A binder for this nucleic acid-binding protein from Streptomyces has to cover a helical surface where small side chains, such as valine, threonine and serine, lie among long, charged ones. The problem is to bury the modest nonpolar patches while leaving the nearby charges with water or a partner.

Target sequence: MATTYEFPSDLLAGQEELHQVRAELSALLKRLPWSVEPMDGFSDDTGWRKVERPASPGWTEDEQAEVEKLRRREHELTVFVSTHRFWAEVAAADRVEARSRLKHVHETAAEGE

Starting minibinder: MSREEYEAITNSMSLEELEEIVRRFAEKYGARRMARRLLRELREYGSLDVKIKIFKIYYYYYS

Co-folded model of the target and the binder:
């Protein structure tokens, strides 16, 4: 469609930061041990249950704080974007599409000129 | 997200907007019985639980 929405700059910046925060949180969680608390490993080959689980050193205080910081920021940005006053300026019948376009704006910008 | 955060988001969404989400979900996935029930509940009661479910449909299934 040739019609585009001119999103306010603060809304665009919020959505972009939300995208970055989600990516950073995902990458961080992939690198962290499977458990927040230190836990002994478990390896048991009992014949009816074969369970192997490596020991987990847990998360450091700094790691826990960083995850908490990213989650808090993610939630703040989701609320900010979702409750932005711009949506009241979009006709109600068009709002779902407009929200979807913002949600995917990084894809358009990446391909854009 | 907390219940208070969901409430802030859903309170900012119009009834028409929430209904549109439900209609689009039903059309895409063929969930017409569930959509009819959600629309009735939304129109008659507008409970926070119903609105949260509808927002989650948008957030997880319709992008």
């Amino acid at each position: 469609m040739a019609t585009t929405y001119e999103f306010p700059s603060d809304l665009l910046a919020g959505q972009e930061e939300l995208h970055q925060v989600r990516a950073e949180l995902s990458a961080l969680l992939k690198r962290l041990p499977w458990s927040v608390e230190p836990m002994d490993g478990f390896s048991d080959d009992t014949g009816w249950r074969k369970v192997e689980r490596p020991a987990s050193p847990g998360w450091t205080e700094d790691e826990q704080a960083e995850v908490e910081k990213l989650r808090r920021r993610e939630h703040e940005l989701t609320v900010f974007v979702s409750t932005h006053r711009f949506w009241a300026e979009v006709a109600a019948a068009d709002r779902v599409e407009a929200r979807s376009r913002l949600k995917h704006v990084h894809e358009t910008a990446a391909e854009g000129e | 997200m907390s219940r208070e955060e969901y409430e802030a988001i859903t309170n900012s969404m119009s009834l028409e907007e929430l209904e549109e989400i439900v209609r689009r979900f039903a059309e895409k996935y063929g969930a017409r019985r569930m959509a009819r029930r959600l629309l009735r509940e939304l129109r008659e009661y507008g409970s926070l639980d119903v609105k949260i479910k509808i927002f989650k449909i948008y957030y997880y299934y319709y992008s």

All structures and outcomes here are computed rather than measured, with each effect on binding judged from how a structure prediction model rates the interface.

Initially, the binder's N-terminus and helix 1 lie along target H75, T78, V79, S82 and T83. Helix 2 sits around target V96, and helix 4 reaches target R22, R99 and K103. Each trial modifies the parent sequence, meaning the best design up to that point.

## Trial 1: Y62K

Y62K gives a predicted gain and is carried forward. In the binder's C-terminal loop, tyrosine only grazes target K103, whereas lysine rests against target H104 and forms a salt bridge with E107. That charge pair may explain the gain, although contacts also shift elsewhere, with binder M13 now meeting target R99.

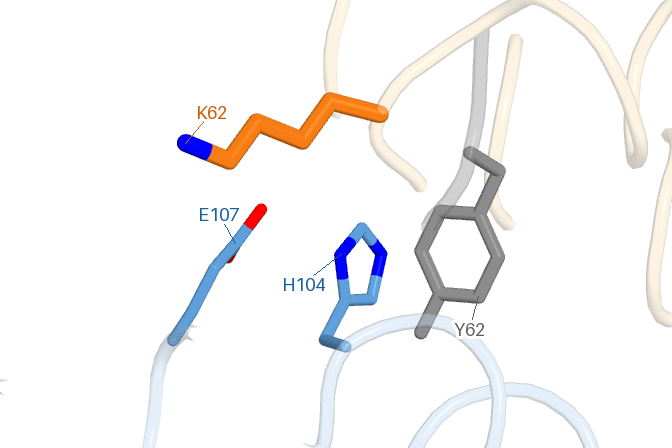
Y62K near target H104 and E107, with the old binder laid onto the new pose; the old side chain is gray, the new one orange and target residues blue. The close-ups each come from a single predicted structure, whose polar contacts are dashed; the description keeps to bonds found in a majority of the models.

## Trial 2: Y60Q+Y61V

Y60Q+Y61V scores far below the parent sequence. Binder Y60 hardly reaches target R22, and Y61 makes a backbone hydrogen bond to target K103. The variant has no reliable placement, and these sparse contacts do not explain so large a loss.

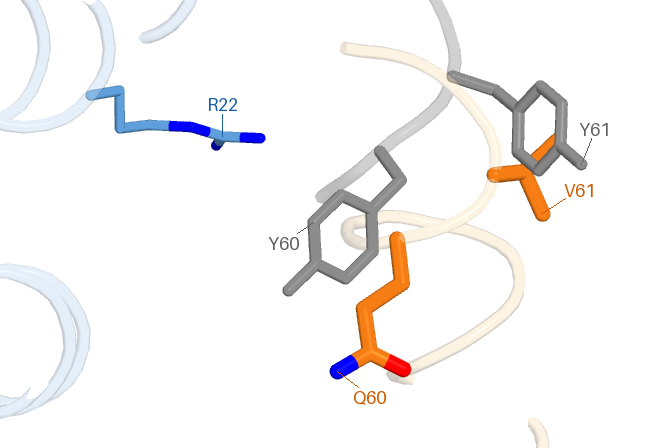
Y60Q+Y61V beside target R22.

## Trial 3: M13Q+Y58W

With M13Q+Y58W, predicted affinity decreases sharply. Binder M13, in the loop after helix 1, lies against target R99, while Y58 in helix 4 contacts and hydrogen-bonds to target R99 and K103. No dependable complex emerges, and this pair alone cannot show which replacement is responsible.

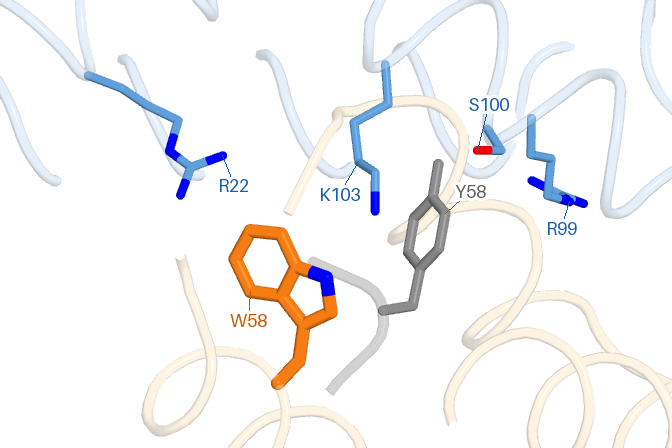
Y58W laid onto the earlier pose, with target R22, R99, S100 and K103.

## Trial 4: Y58D+Y59D

Y58D+Y59D brings a large predicted loss. In the parent sequence, Y58 covers target R99 and K103, while Y59 touches target R22 and hydrogen-bonds to E74 and T78. Despite the basic neighbors, the acidic variant is not docked with confidence, perhaps because short aspartates cannot fill the space the rings leave.

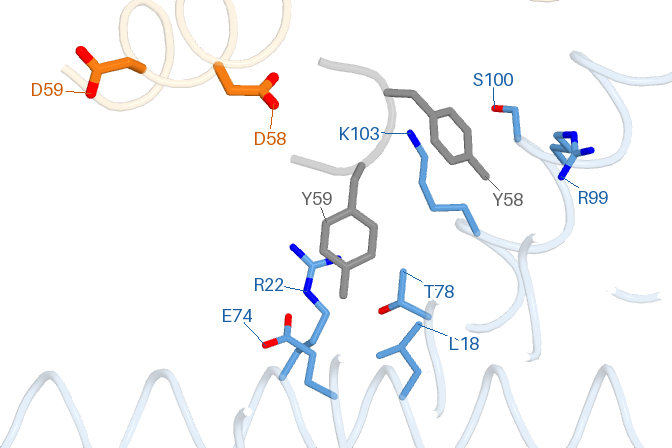
Y58D+Y59D laid onto the earlier pose, near target R22, E74, T78, R99 and K103.

## Trial 5: I9L+K62I

I9L+K62I also scores far below the parent sequence. Binder I9 in helix 1 fits against target T78, V79 and S82, and K62 pairs with target E107. The variant's pose is uncertain; altered branching at position 9, the missing charge at 62, or both could be the cause.

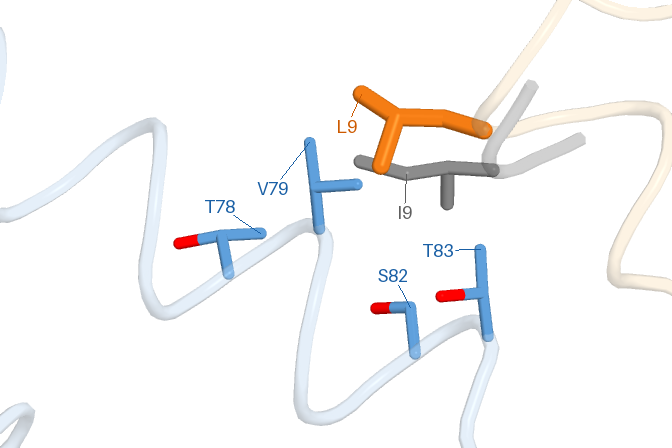
I9L against target T78, V79, S82 and T83.

## Trial 6: Y58W

Predicted affinity increases with Y58W alone, and it joins the parent sequence. Tryptophan gives up the hydrogen bond to the backbone of target R99, but keeps the packing against R99 and K103 and extends to V96 and S100. The larger ring probably buries more of this patch. The loss in trial 3 therefore points to M13Q, alone or in combination.

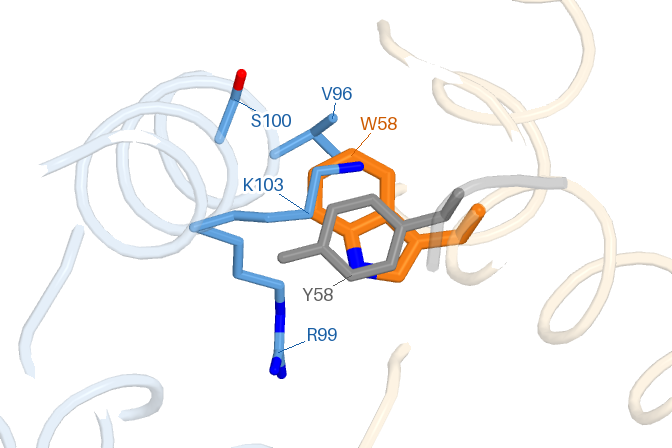
Y58W among target V96, R99, S100 and K103.

## Trial 7: Y59E+K62Y

Y59E+K62Y scores above the parent sequence, and both replacements are kept. Binder E59 still touches target R22 and T78, trading a hydrogen bond to E74 for a salt bridge with R22. The restored Y62 lacks lysine's bridge to target E107 but takes over from binder Y61 in making a backbone hydrogen bond to target K103. The new charge pair is a plausible contributor, though neither replacement is isolated.

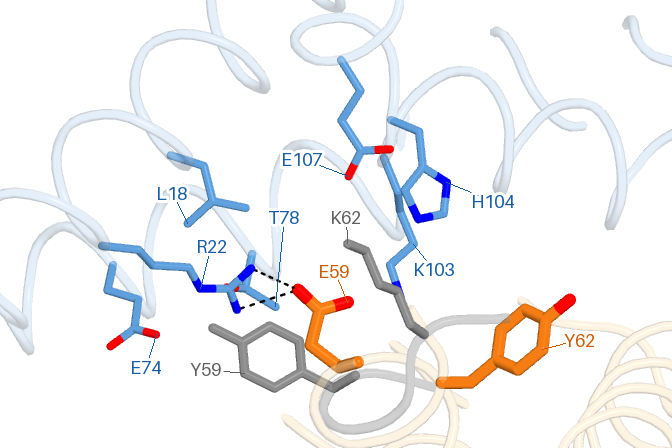
Y59E+K62Y with target R22, E74, T78, K103, H104 and E107.

## Trial 8: W58N

W58N produces a predicted loss. Asparagine preserves the backbone hydrogen bond to target K103 but none of the ring's packing across V96, R99, S100 and K103, suggesting that side-chain area matters here. Binder E17 also loses its salt bridge with target R95.

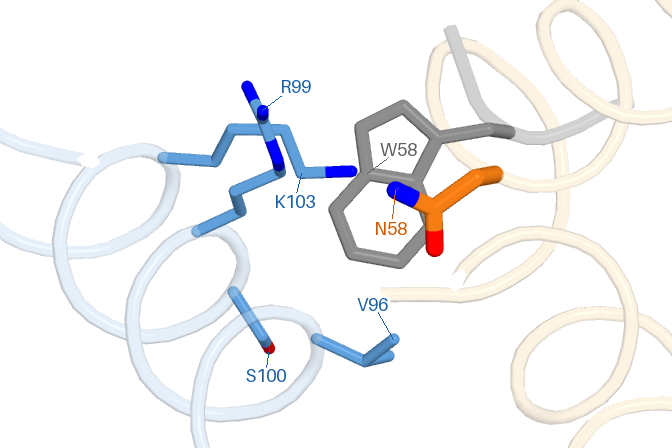
W58N facing target V96, R99, S100 and K103.

## Trial 9: R24M

R24M scores below the parent sequence. This helix 2 arginine leans on target V96 and forms a salt bridge with E97. Methionine retains only the nonpolar contact, so the charge appears useful, although binder E59 also loses packing against target R22 and T78.

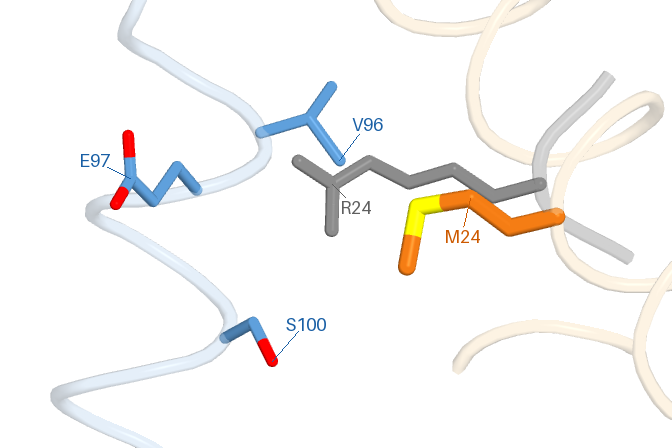
R24M near target V96, E97 and S100.

## Trial 10: M13F+E17R

A large predicted loss follows M13F+E17R. Binder E17 in helix 2 bridges to target R95 and R99, and M13 also touches R99. The variant cannot be placed reliably. Repulsion between arginines is a reasonable guess, but the bulkier phenylalanine may contribute too.

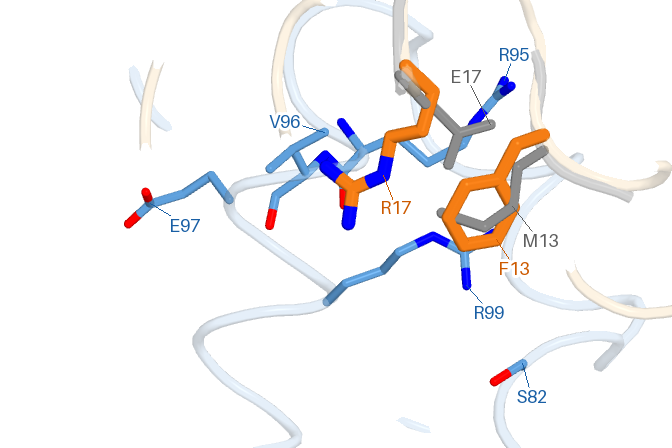
M13F+E17R laid onto the earlier pose, around target S82, R95, V96 and R99.

## Trial 11: I9F+E59Y

Predicted affinity decreases steeply with I9F+E59Y. The pair removes the binder's charge partner for target R22 and puts a ring where I9 meets target T78, V79 and S82, leaving no trustworthy pose. Earlier parent sequences accommodate Y59, so I9F is the stronger suspect, though it is not tested alone.

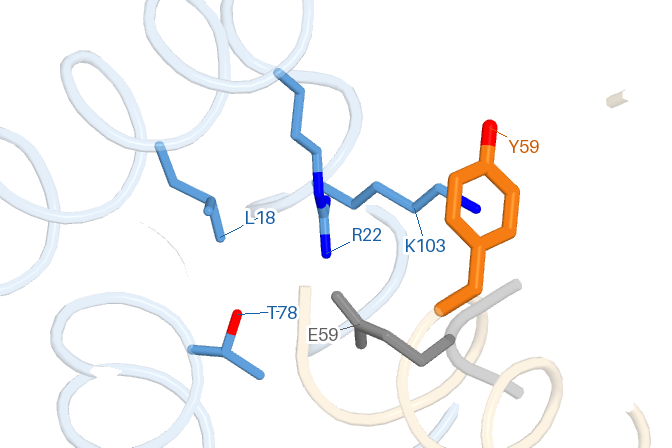
E59Y beside target L18, R22, T78 and K103.

## Trial 12: I21P

I21P scores far below the parent sequence. Binder I21 contacts target V96 from within helix 2. Proline lacks the amide hydrogen that a helix needs, so distortion is a likely cause, but there is no confident complex to inspect.

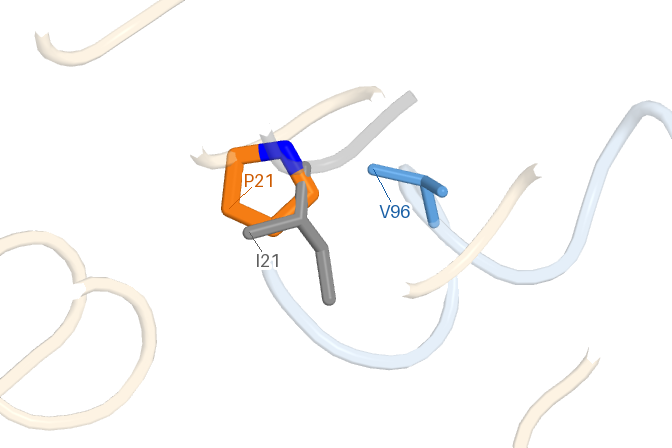
I21P next to target V96.

## Trial 13: M1N

M1N causes a large predicted loss. The binder's first residue lies across target H75 and T78, whereas asparagine finds no lasting contact. The bridge from binder E17 to target R95 disappears too. Although terminal, the long nonpolar methionine seems to help seat the binder.

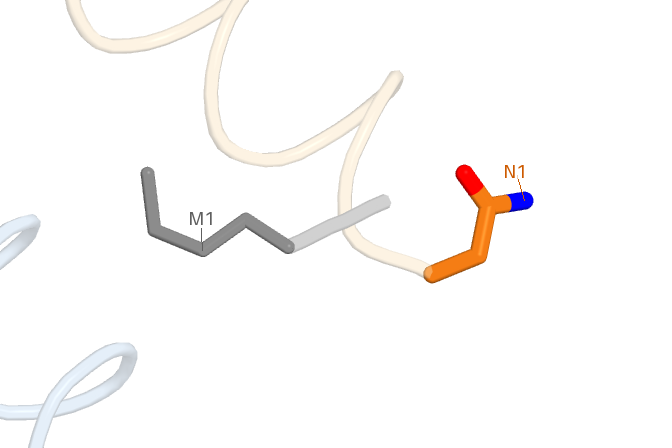
M1N with the old binder laid onto the new pose and no target residue close enough to draw.

## Trial 14: R24K

With R24K, predicted affinity decreases greatly. Lysine keeps the charge, yet holds neither of arginine's contacts with target V96 and E97, and binder W58 also slips off V96. Arginine's reach and flat guanidinium group may matter more than positive charge alone.

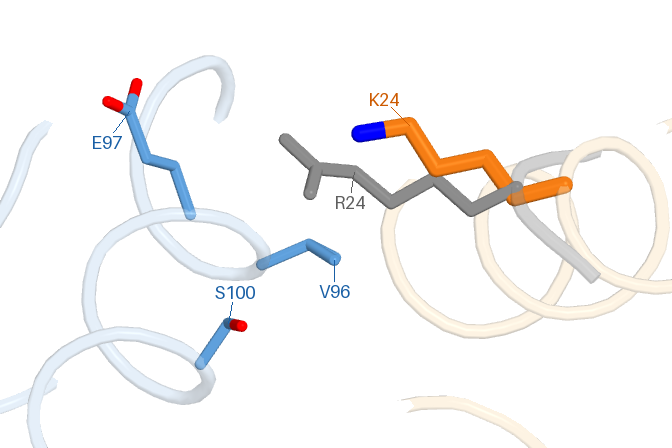
R24K with target V96, E97 and S100.

## Trial 15: I9Y+E17D

I9Y+E17D scores far below the parent sequence. It enlarges the binder side chain facing target T78, V79 and S82 and shortens the acid paired with target R95 and R99. With the docking unresolved, either change could be responsible on this evidence.

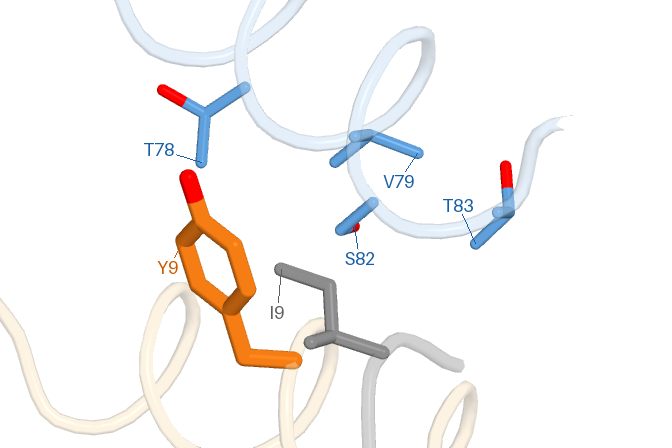
I9Y against target T78, V79, S82 and T83.

## Trial 16: E17D

E17D alone scores about level with the parent sequence, which stays as it is. Aspartate still touches target R95 and V96 but loses the salt bridges to R95 and R99, so those bridges appear dispensable. This implicates I9Y in trial 15, possibly through crowding.

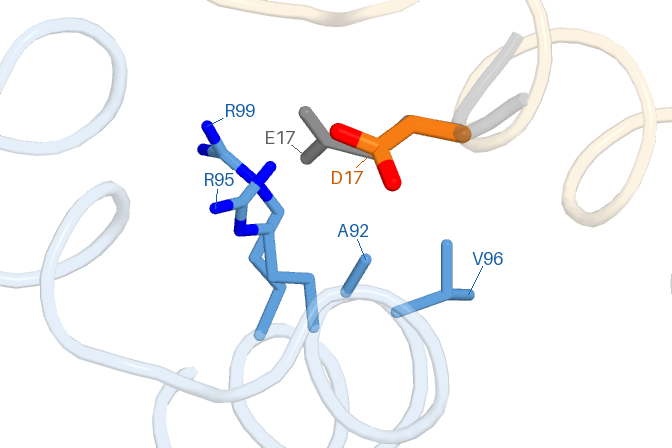
E17D near target A92, R95, V96 and R99.

## Trial 17: E17D+S63I

E17D+S63I yields a predicted gain and becomes the parent sequence. Binder S63 only brushes target H104, whereas I63 makes backbone hydrogen bonds to target S100 and K103. Binder Y62 now meets target H104, and D17 keeps a bridge to target R95. Since E17D alone is neutral, S63I probably supplies the gain, perhaps by repositioning the tail, as its new bonds do not use the isoleucine side chain.

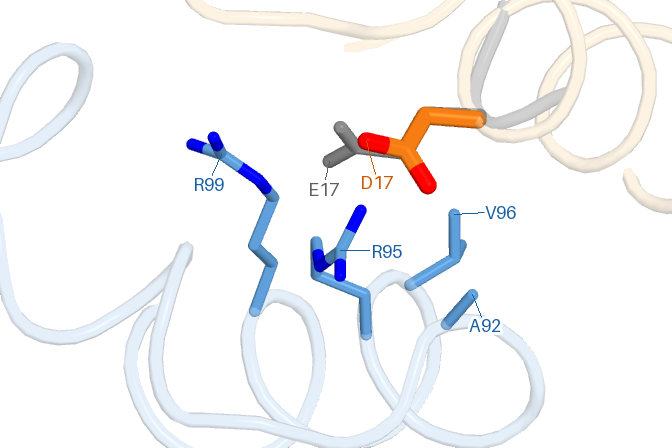
E17D among target A92, R95, V96 and R99.

## Trial 18: E20Y

E20Y leads to a large predicted loss. Both side chains contact target V96 from helix 2, but with tyrosine present, binder I21 leaves V96 and D17 loses target R95. The ring may displace its neighbors, and a new backbone hydrogen bond from binder S12 to target R99 does not compensate.

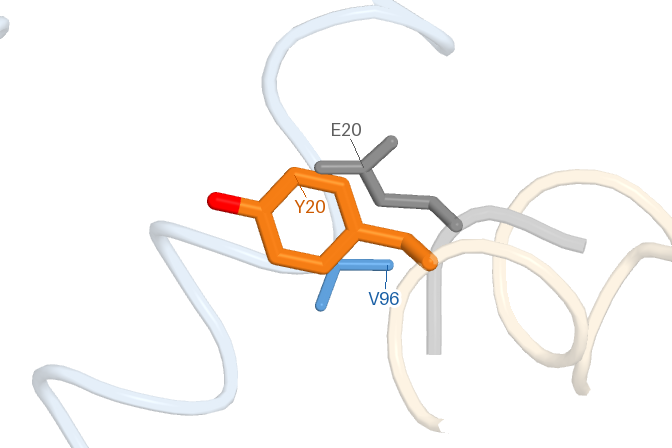
E20Y beside target V96.

## What the predictions favor

The best design overall comes from trial 17. It differs from the start by E17D+Y58W+Y59E+S63I, scores far above it and has a confidently predicted interface.

Final sequence: MSREEYEAITNSMSLEDLEEIVRRFAEKYGARRMARRLLRELREYGSLDVKIKIFKIWEYYYI

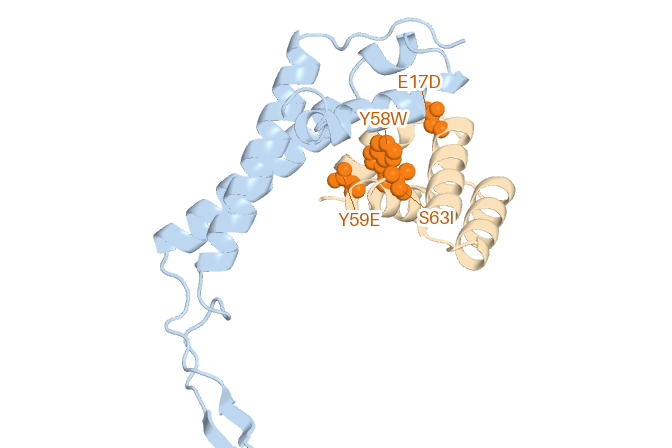
The final complex, with the target pale blue, the binder pale orange and side chains that differ from the start as orange spheres.

The predictions favor nonpolar coverage of the target's small side chains and of the stems of its charged ones. That means a broad ring at binder position 58, preferably tryptophan, across target V96, R99, S100 and K103. Binder M1 and I9 suit the target stretch from H75 to S82, while binder M13 and I21 rest on target R99 and V96, respectively.

Around this packing, the favored binder has arginine at 24 for target E97, either acid at 17 near target R95, and glutamate at 20. Glutamate at 59 suits target R22, although its benefit is seen only alongside another replacement. A tail ending in isoleucine is also favored, with its backbone bonded to target S100 and K103.

The predictions argue against asparagine at binder position 1 or 58, tyrosine at 20, proline at 21, and lysine or methionine at 24. With less certainty, because the evidence comes from paired replacements, they also discourage rings at 9, glutamine at 13, a positive charge at 17, and replacing Y60 and Y61 together.